A helical surface that mixes leucines and isoleucines with lysines and acidic residues poses a double problem: a binder has to cover the hydrocarbon while accommodating the charges beside it. Here that surface belongs to a GIY-YIG nuclease family protein from Pseudomonadota, and the binder is a 94-residue minibinder that meets it with helices 1 and 3. All structures and binding effects below are computed, and none is measured.

Target sequence: MVFLTSNDLIEDDTYNEDYEDYEDYEDYEDSVGKVYILKTGTFTSSGDEILKIGRTTQDIEKRINQLYTTGVPFQFEVYKVFEVNEHIELESALHKLLSKYRLNKSREFFTSKVLPHIEGIIDIHKNIQNSQ

Starting binder: SEEEEEDEEREELVEKLYDKLLEVILKYQELEKAAASSDESDEEIEELEEEIEEMMNELSAEANEALEKYEGDEDARVVYTVLTRLIIAFYRRR

Backbone model:
Amino acid sequence: MVFLTSNDLIEDDTYNEDYEDYEDYEDYEDSVGKVYILKTGTFTSSGDEILKIGRTTQDIEKRINQLYTTGVPFQFEVYKVFEVNEHIELESALHKLLSKYRLNKSREFFTSKVLPHIEGIIDIHKNIQNSQ
Amino acid sequence: SEEEEEDEEREELVEKLYDKLLEVILKYQELEKAAASSDESDEEIEELEEEIEEMMNELSAEANEALEKYEGDEDARVVYTVLTRLIIAFYRRR
């Protein structure tokens, strides 16, 4: 029988990052992960669907369940998932390049107007990975 | 305040760079579609290539200028990084 310590908590499954200091010039880690686009089921007043652009190393269904918290009216649905190297760098580039479509600078939600640009950015990212 | 005004100026410059980069990427996708089509002439492909090269050169100069003006700016660095990847992809497709 395996003992669990009193501090044996699975915190990374429930953690939502609200405050982080990003002023560091940290080395990019070469990690395989996912960049995903999720449909929120909500829309702007002009009728554009609101999308979430995020990253995870987890199974996408597990990530979606974690995102279904109080205050989220609908469980998110997968639009597309891209498995890539340097997924942290790619997500950051997507968030920055598409910032004019971002609904709120502190949140990772965008109007569906991002969709024409996403694959082009990802394809460029992947071309460098494949040429190594 | 002056600090707030400088932040707004930087953000406007970075947004301009982002828009130009998105335009170059869209043009590159247009080139890929034209190159994959057997109906496009060599002259049409060459015109697209020249247009993309001009756009990349102009954007590279603007991104470098932004990096010098706002030393170590992370947002301008992202433009340069993605543009460098695009330049490599563009010349490797030949």
């Amino acid at each position: 029988m395996v003992f669990l310590t009193s501090n044996d908590l699975i915190e990374d499954d429930t953690y939502n990052e609200d405050y982080e200091d990003y002023e560091d010039y940290e080395d990019y880690e070469d990690s395989v992960g996912k960049v995903y686009i999720l449909k929120t089921g909500t829309f702007t007043s002009s009728g554009d669907e609101i999308l979430k652009i995020g990253r995870t190393t987890q199974d996408i269904e597990k990530r979606i369940n974690q995102l279904y918290t109080t205050g989220v009216p609908f469980q998110f649905e997968v639009y597309k998932v891209f498995e890539v190297n340097e997924h942290i760098e790619l997500e950051s580039a997507l968030h920055k390049l598409l910032s004019k479509y971002r609904l709120n600078k502190s949140r990772e939600f965008f109007t569906s107007k991002v969709l024409p640009h996403i694959e082009g950015i990802i394809d460029i990212h992947k071309n460098i990975q494949n040429s190594q | 305040s002056e600090e707030e005004e400088e932040d707004e100026e930087r953000e406007e410059l970075v947004e301009k760079l982002y828009d130009k980069l998105l335009e170059v990427i869209l043009k590159y996708q247009e080139l890929e579609k034209a190159a994959a089509s057997s109906d496009e002439s060599d002259e049409e492909i060459e015109e697209l290539e020249e247009e993309i090269e001009e756009m990349m050169n102009e954007l590279s100069a603007e991104a470098n200028e932004a990096l010098e003006k706002y030393e170590g700016d992370e947002d301008a660095r992202v433009v340069y990084t993605v543009l460098t990847r695009l330049i490599i992809a563009f010349y490797r497709r030949r």

Each design is made from, and compared with, the best one so far, called the template. Mutations are always in the binder.

## Design 1

What is the net effect on binding of Q29L, V82Y and R85P? A large predicted loss. Tyr82 leaves the target's Leu97 for Ala93, His125 and Ile128, while Pro85 gives up arginine's salt bridge to Glu89 and hydrogen bond to His125. Leu29 adds a contact with Ile124, but the binder shifts and loses others. Proline, lacking a backbone NH, may disturb helix 3, though its effect is not isolated.

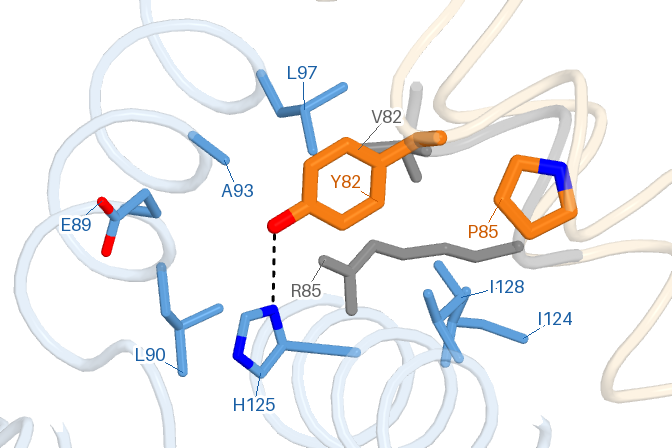
V82Y and R85P near the target's Glu89, Leu97, His125 and Ile128, with old side chains gray, new ones orange and target residues blue. Throughout, dashed lines are the polar contacts of just the one model drawn; the discussion ignores those that don't recur across predictions.

## Design 2

How would you describe the impact of V78T and R85K? Positive, the prediction says. Lys85 keeps arginine's contacts with the target's Glu89, His125 and Ile128. Thr78, more polar than valine, retains Lys96 but lets go of Ala93 and Leu97, while the binder's Leu22 picks up Leu97. These contacts do not clearly explain the gain. Both mutations enter the template.

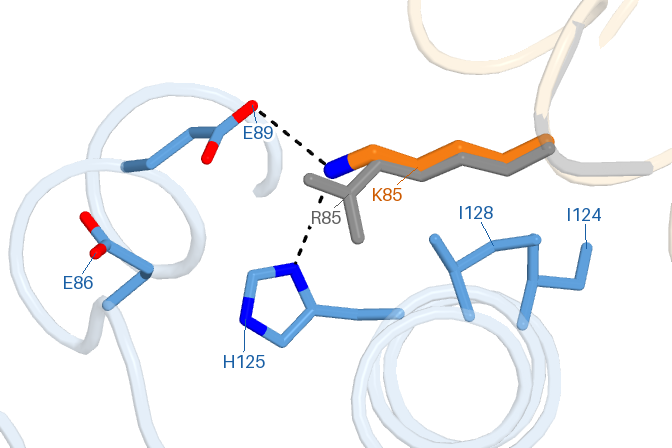
R85K beside the target's Glu89, His125 and Ile128.

## Design 3

Might L22F with D75L be expected to bind more poorly? Yes, far more poorly, and no reliable binding arrangement emerges. In the template, Leu22 nestles against the target's Leu97, Leu98 and His117, and Asp75 pairs with Lys96. A rigid ring may crowd the first site, and leucine cannot supply the charge at the second.

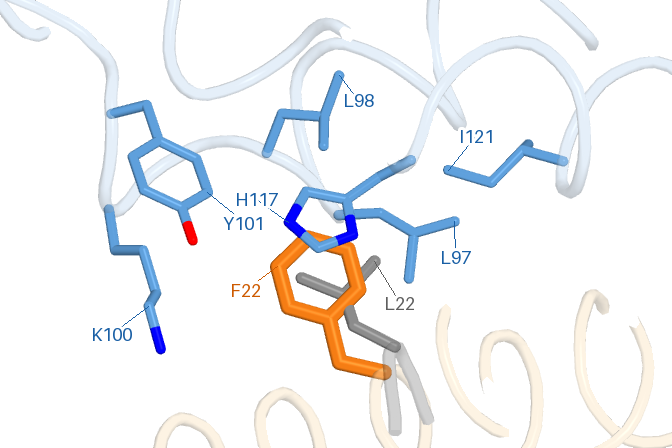
L22F among the target's Leu97, Leu98 and His117.

## Design 4

What do K85A and I88F do to binding overall? They bring a large predicted loss. Ala85 still touches the target's Ile128 but cannot bond to Glu89 or His125. Phe88, despite its size, fails to hold the Ile128 contact that isoleucine makes, and the binder's Arg92 loses its hydrogen bond to Ser131. Either mutation could be responsible.

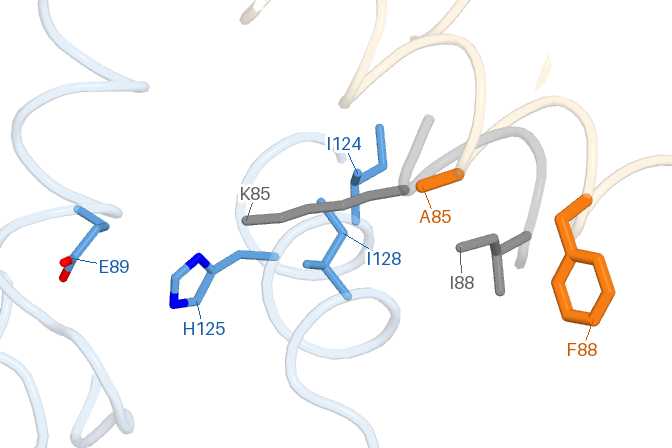
K85A and I88F near the target's Glu89, His125 and Ile128.

## Design 5

How would you describe the impact of D75E alone? Strongly negative, most likely. Asp75 forms a salt bridge with the target's Lys96, whereas Glu75 finds no lasting partner. The binder's Leu22 also loses Leu97, and Lys85 its hydrogen bond to His125. Since the charge is unchanged, the extra methylene presumably alters the fit, with effects well beyond one ion pair.

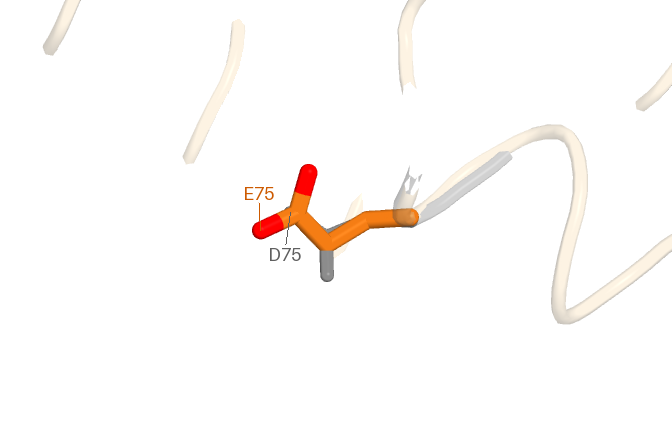
D75E, with the old binder laid onto the new pose and no target residue near enough to draw.

## Design 6

Should I25K, L26M and L86N be expected to weaken binding? Yes, severely; the binder cannot be placed with confidence. In the template, Ile25 covers the target's Gly120 and Ile124, Leu26 meets His117, and Leu86 also rests on Ile124. Putting a charge and an amide around the same isoleucine plausibly spoils that nonpolar patch, although methionine may contribute too.

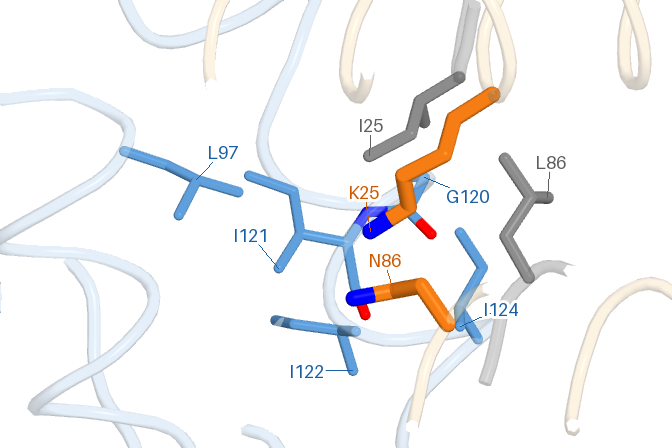
I25K and L86N near the target's Gly120 and Ile124, with the variant laid onto the earlier design's pose.

## Design 7

What is the net effect of L21I and L86Q? A steep drop in predicted binding. Ile21 keeps leucine's contact with the target's Leu97, but Gln86 moves from Ile124 to Ile128. The binder shifts, and its Gln29, Lys85 and Ile88 each lose a contact. A polar amide at 86 is a reasonable suspect, though the altered branching at 21 could also matter.

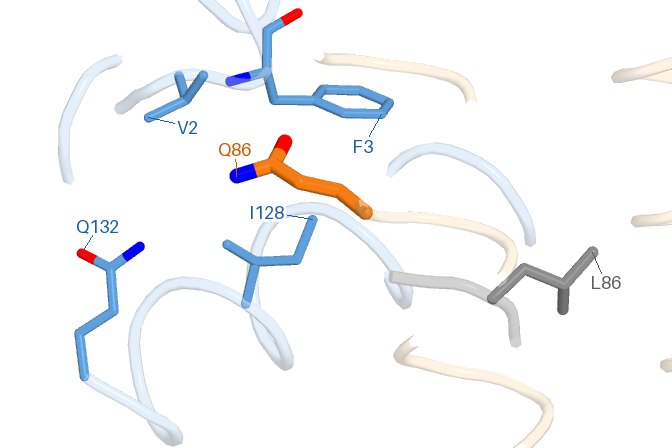
L86Q near the target's Ile128 and Gln132, with the old binder laid onto the new pose.

## Design 8

What impact do E15Q, E32K and Y70F have? A positive one, most likely. Glu15 only grazes the target's Lys100, while neutral Gln15 settles against it. Reversing the charge at 32 gives an idle position a salt bridge with Asp123. Loop residue 70 stays off the target, Thr78 gains a hydrogen bond to Lys96, and Arg92 loses its bond to Ser131. The new ion pair is an attractive explanation, but the credit is shared. All three mutations join the template.

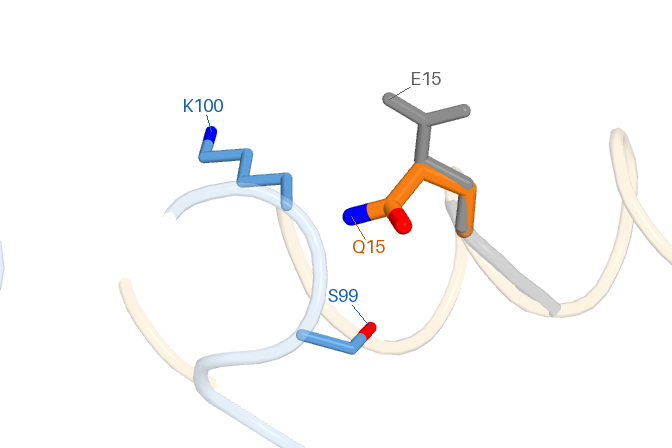
E15Q beside the target's Ser99 and Lys100.

## Design 9

Might Q15D with Q29S be expected to bind more poorly? Yes, much more poorly. Both side chains are shorter: Asp15 loses the target's Lys100 despite its complementary charge, and Ser29 hardly reaches Gly120. The binder's Asp75 and Lys85 also lose their bonds to Lys96 and His125. Reach may matter, particularly opposite glycine, which has no side chain to close the gap.

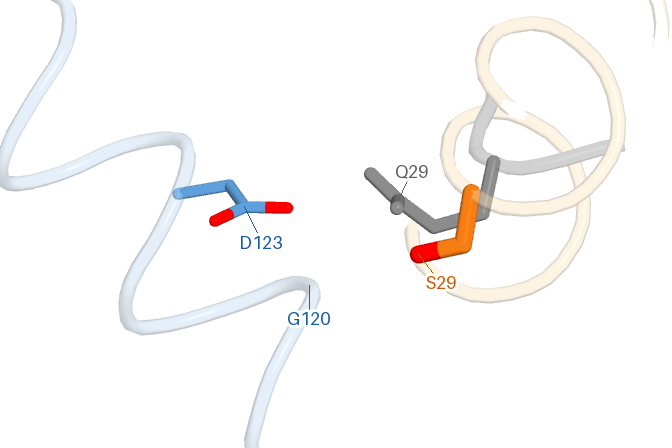
Q29S opposite the target's Gly120 and Asp123.

## Design 10

Where do Y18W, L22H and E74Q leave binding? Far weaker by prediction, with no dependable model of the complex. The template's Tyr18 lies on the target's Lys96 and Leu97, and Glu74 merely brushes Lys96. Tryptophan adds bulk, while histidine puts a polar ring where Leu22 meets two target leucines. Both rings tried at 22 accompany large losses, but neither is tested alone.

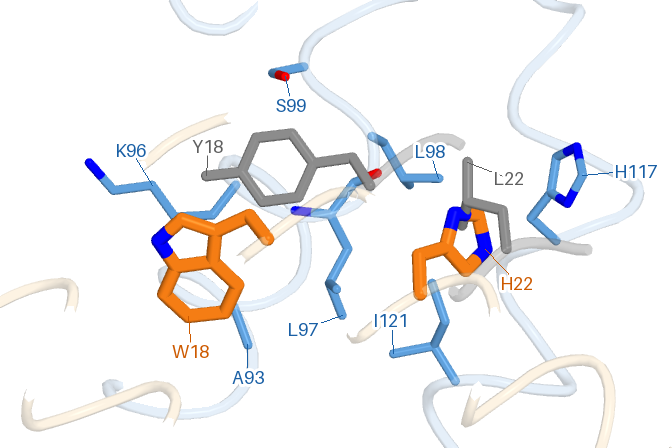
L22H and Y18W near the target's Lys96, Leu97, Leu98 and His117.

## Design 11

How would you describe the impact of Q29L, K85D and I88K? Very negative, most likely, as no convincing bound arrangement is found. Leu29 removes the amide facing the target's Gly120. Asp85 puts a negative charge where lysine pairs with Glu89, and Lys88 puts a positive one where isoleucine meets Ile128. Repulsion and the cost of burying charge are both plausible causes.

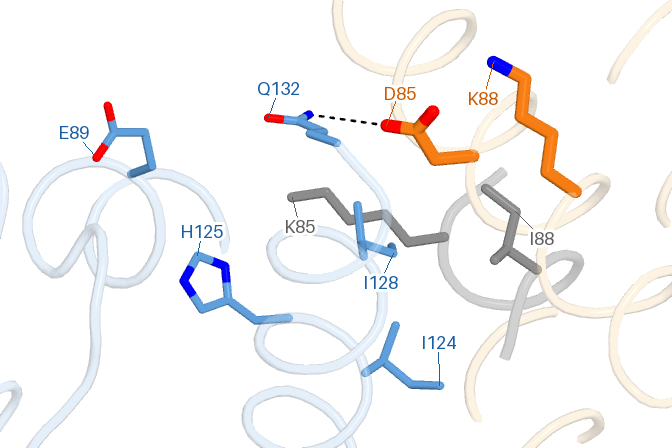
K85D and I88K near the target's Glu89, His125 and Ile128.

## Design 12

Is poorer binding expected from D19E and K32H? Yes, far poorer, and the binder's placement becomes uncertain. The mutations alter two salt bridges on helix 1, Asp19 to the target's Lys100 and Lys32 to Asp123. Glutamate keeps the charge but changes its reach, while histidine is shorter than lysine and mostly neutral. Disturbing both pairs at once may be too much.

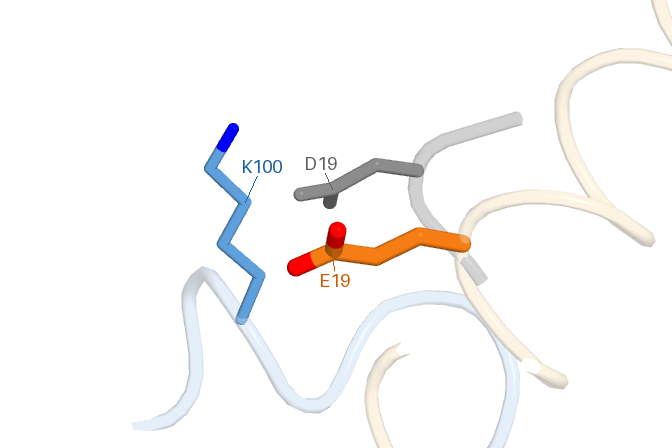
D19E beside the target's Lys100.

## Design 13

What is the net effect of Y18K alone? A predicted gain. Like tyrosine, Lys18 lies against the target's Lys96 and Leu97, but it adds hydrogen bonds to Ser99 and the backbone of Lys96. A flexible hydrocarbon stem with a bonding tip seems well suited to this edge of the patch.

Other contacts rearrange: the binder's Thr78 regains Leu97 as Leu22 loses it, and Arg92 recovers Ser131. Asp75 now touches Lys96 without a salt bridge, so that ion pair appears dispensable here. Y18K enters the template.

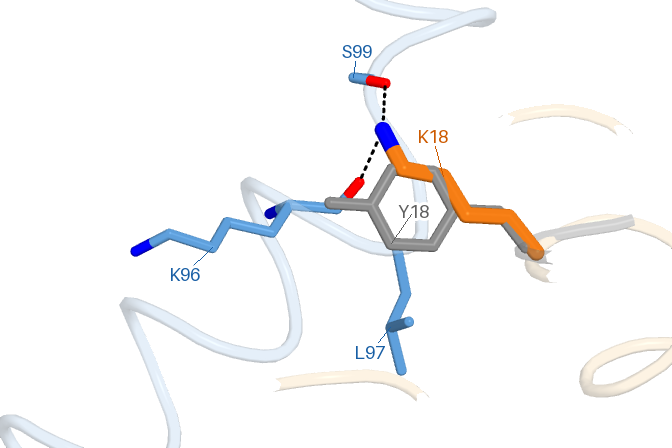
Y18K against the target's Lys96, Leu97 and Ser99.

## Design 14

What impact do Q15K and Q29M have? A negligible one, most likely. Lys15 loses glutamine's contact with the target's Lys100, as might be expected of like charges. Met29 keeps Gly120 and spreads onto Glu119 and Asp123. The changes may cancel, or neither may matter much. The template stays.

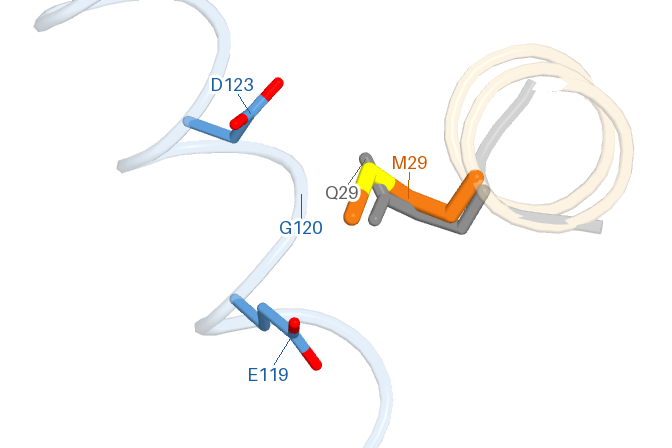
Q29M over the target's Glu119, Gly120 and Asp123.

## Design 15

Might S38G with T78V bind more poorly? No; predicted binding is similar. Loop residue 38 makes no stable target contact in either form. Valine has nearly threonine's shape, and both now touch the target's Ala93, Lys96 and Leu97, so the hydroxyl appears unnecessary in this setting. The template keeps Ser38 and Thr78.

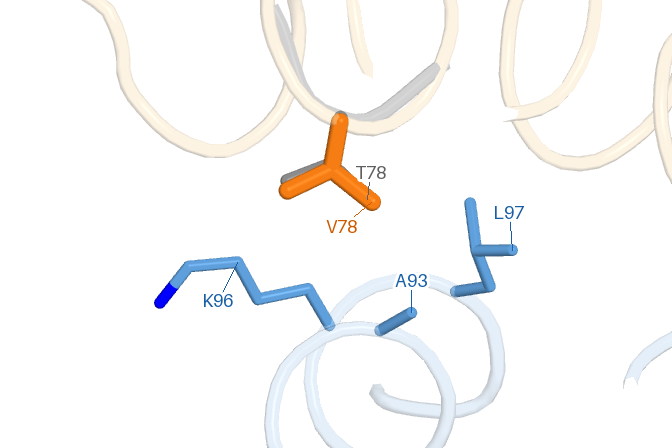
T78V against the target's Ala93, Lys96 and Leu97.

## Design 16

What is the net effect of L21Y, L86F and I88V? Essentially none is predicted. The three positions keep their respective target partners, Leu97, Ile124 and Ile128, while the binder's Tyr28 replaces Ile25 on Ile124. These sites seem to accept changes in size when a nonpolar face remains. The mutations are not carried forward.

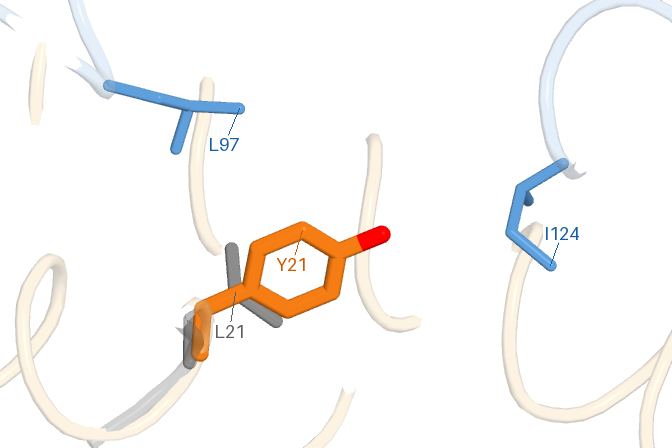
L21Y near the target's Leu97 and Ile124, with the old binder laid onto the new pose.

## Design 17

How would you describe the impact of K85Q and R92H? Negligible, most likely. Gln85 stays on the target's Ile128 but loses the salt bridge to Glu89, and His92 loses arginine's hydrogen bond to Ser131. Neither polar link looks essential in this template, which cautions against blaming the earlier losses involving position 85 on the missing salt bridge alone. The template is unchanged.

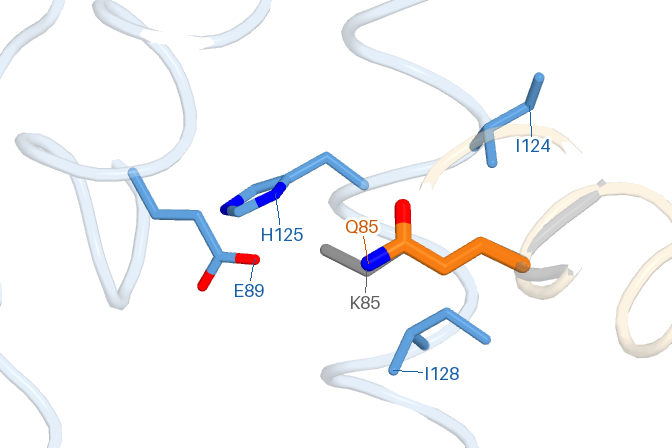
K85Q near the target's Glu89 and Ile128.

## Design 18

Might I25N be expected to bind more poorly? No; binding should be similar. Asn25 keeps the target's Gly120 but releases Ile124. The binder's Leu26 gains Pro116 and Lys85 regains its hydrogen bond to His125, while Ala89 loses Asn127. Position 25 evidently tolerates a small neutral amide, perhaps because Leu86 remains to cover Ile124. The template keeps Ile25.

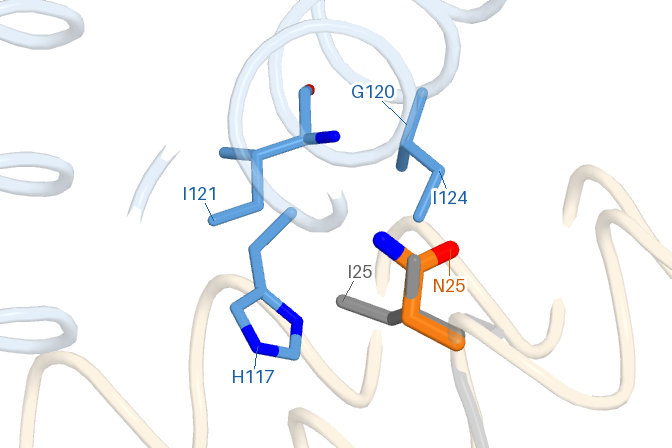
I25N near the target's Gly120 and Ile124.

## What the target wants

The best binder is design 13, carrying E15Q, Y18K, E32K, Y70F, V78T and R85K. It is predicted to bind far better than the starting binder, with a confidently modelled interface.

Final binder: SEEEEEDEEREELVQKLKDKLLEVILKYQELKKAAASSDESDEEIEELEEEIEEMMNELSAEANEALEKFEGDEDARTVYTVLTKLIIAFYRRR

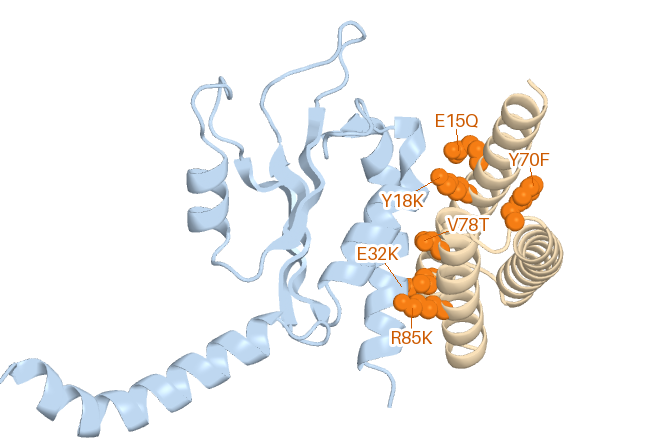
The final complex, with the target pale blue, the binder pale orange and the side chains that differ from the start as orange spheres.

The predictions favor nonpolar cover along the middle of the site: binder Leu21 and Val82 on the target's Leu97, Leu22 on Leu98 and His117, Leu26 on His117, Leu86 on Ile124 and Ile88 on Ile128. Tyr21, Phe86 and Val88 are tolerated together, as is asparagine at 25. Position 78 takes threonine or valine, and 29 glutamine or methionine.

At the edges, they favor polar side chains of suitable reach. Lys18, bonding to the target's Ser99 and Lys96 backbone, is the only gain traced to a single mutation. The best design also sets Gln15 and Asp19 against Lys100, Lys32 against Asp123, and Asp75 against Lys96. Position 85 accepts lysine or glutamine alongside Ile128.

The clearest thing to avoid is glutamate at 75, which alone causes a large predicted loss. Other warnings come only from combined mutations: rings at 22, amides at 86, phenylalanine or lysine at 88, proline, alanine or aspartate at 85, shortening both 15 and 29, and altering both salt bridges on helix 1.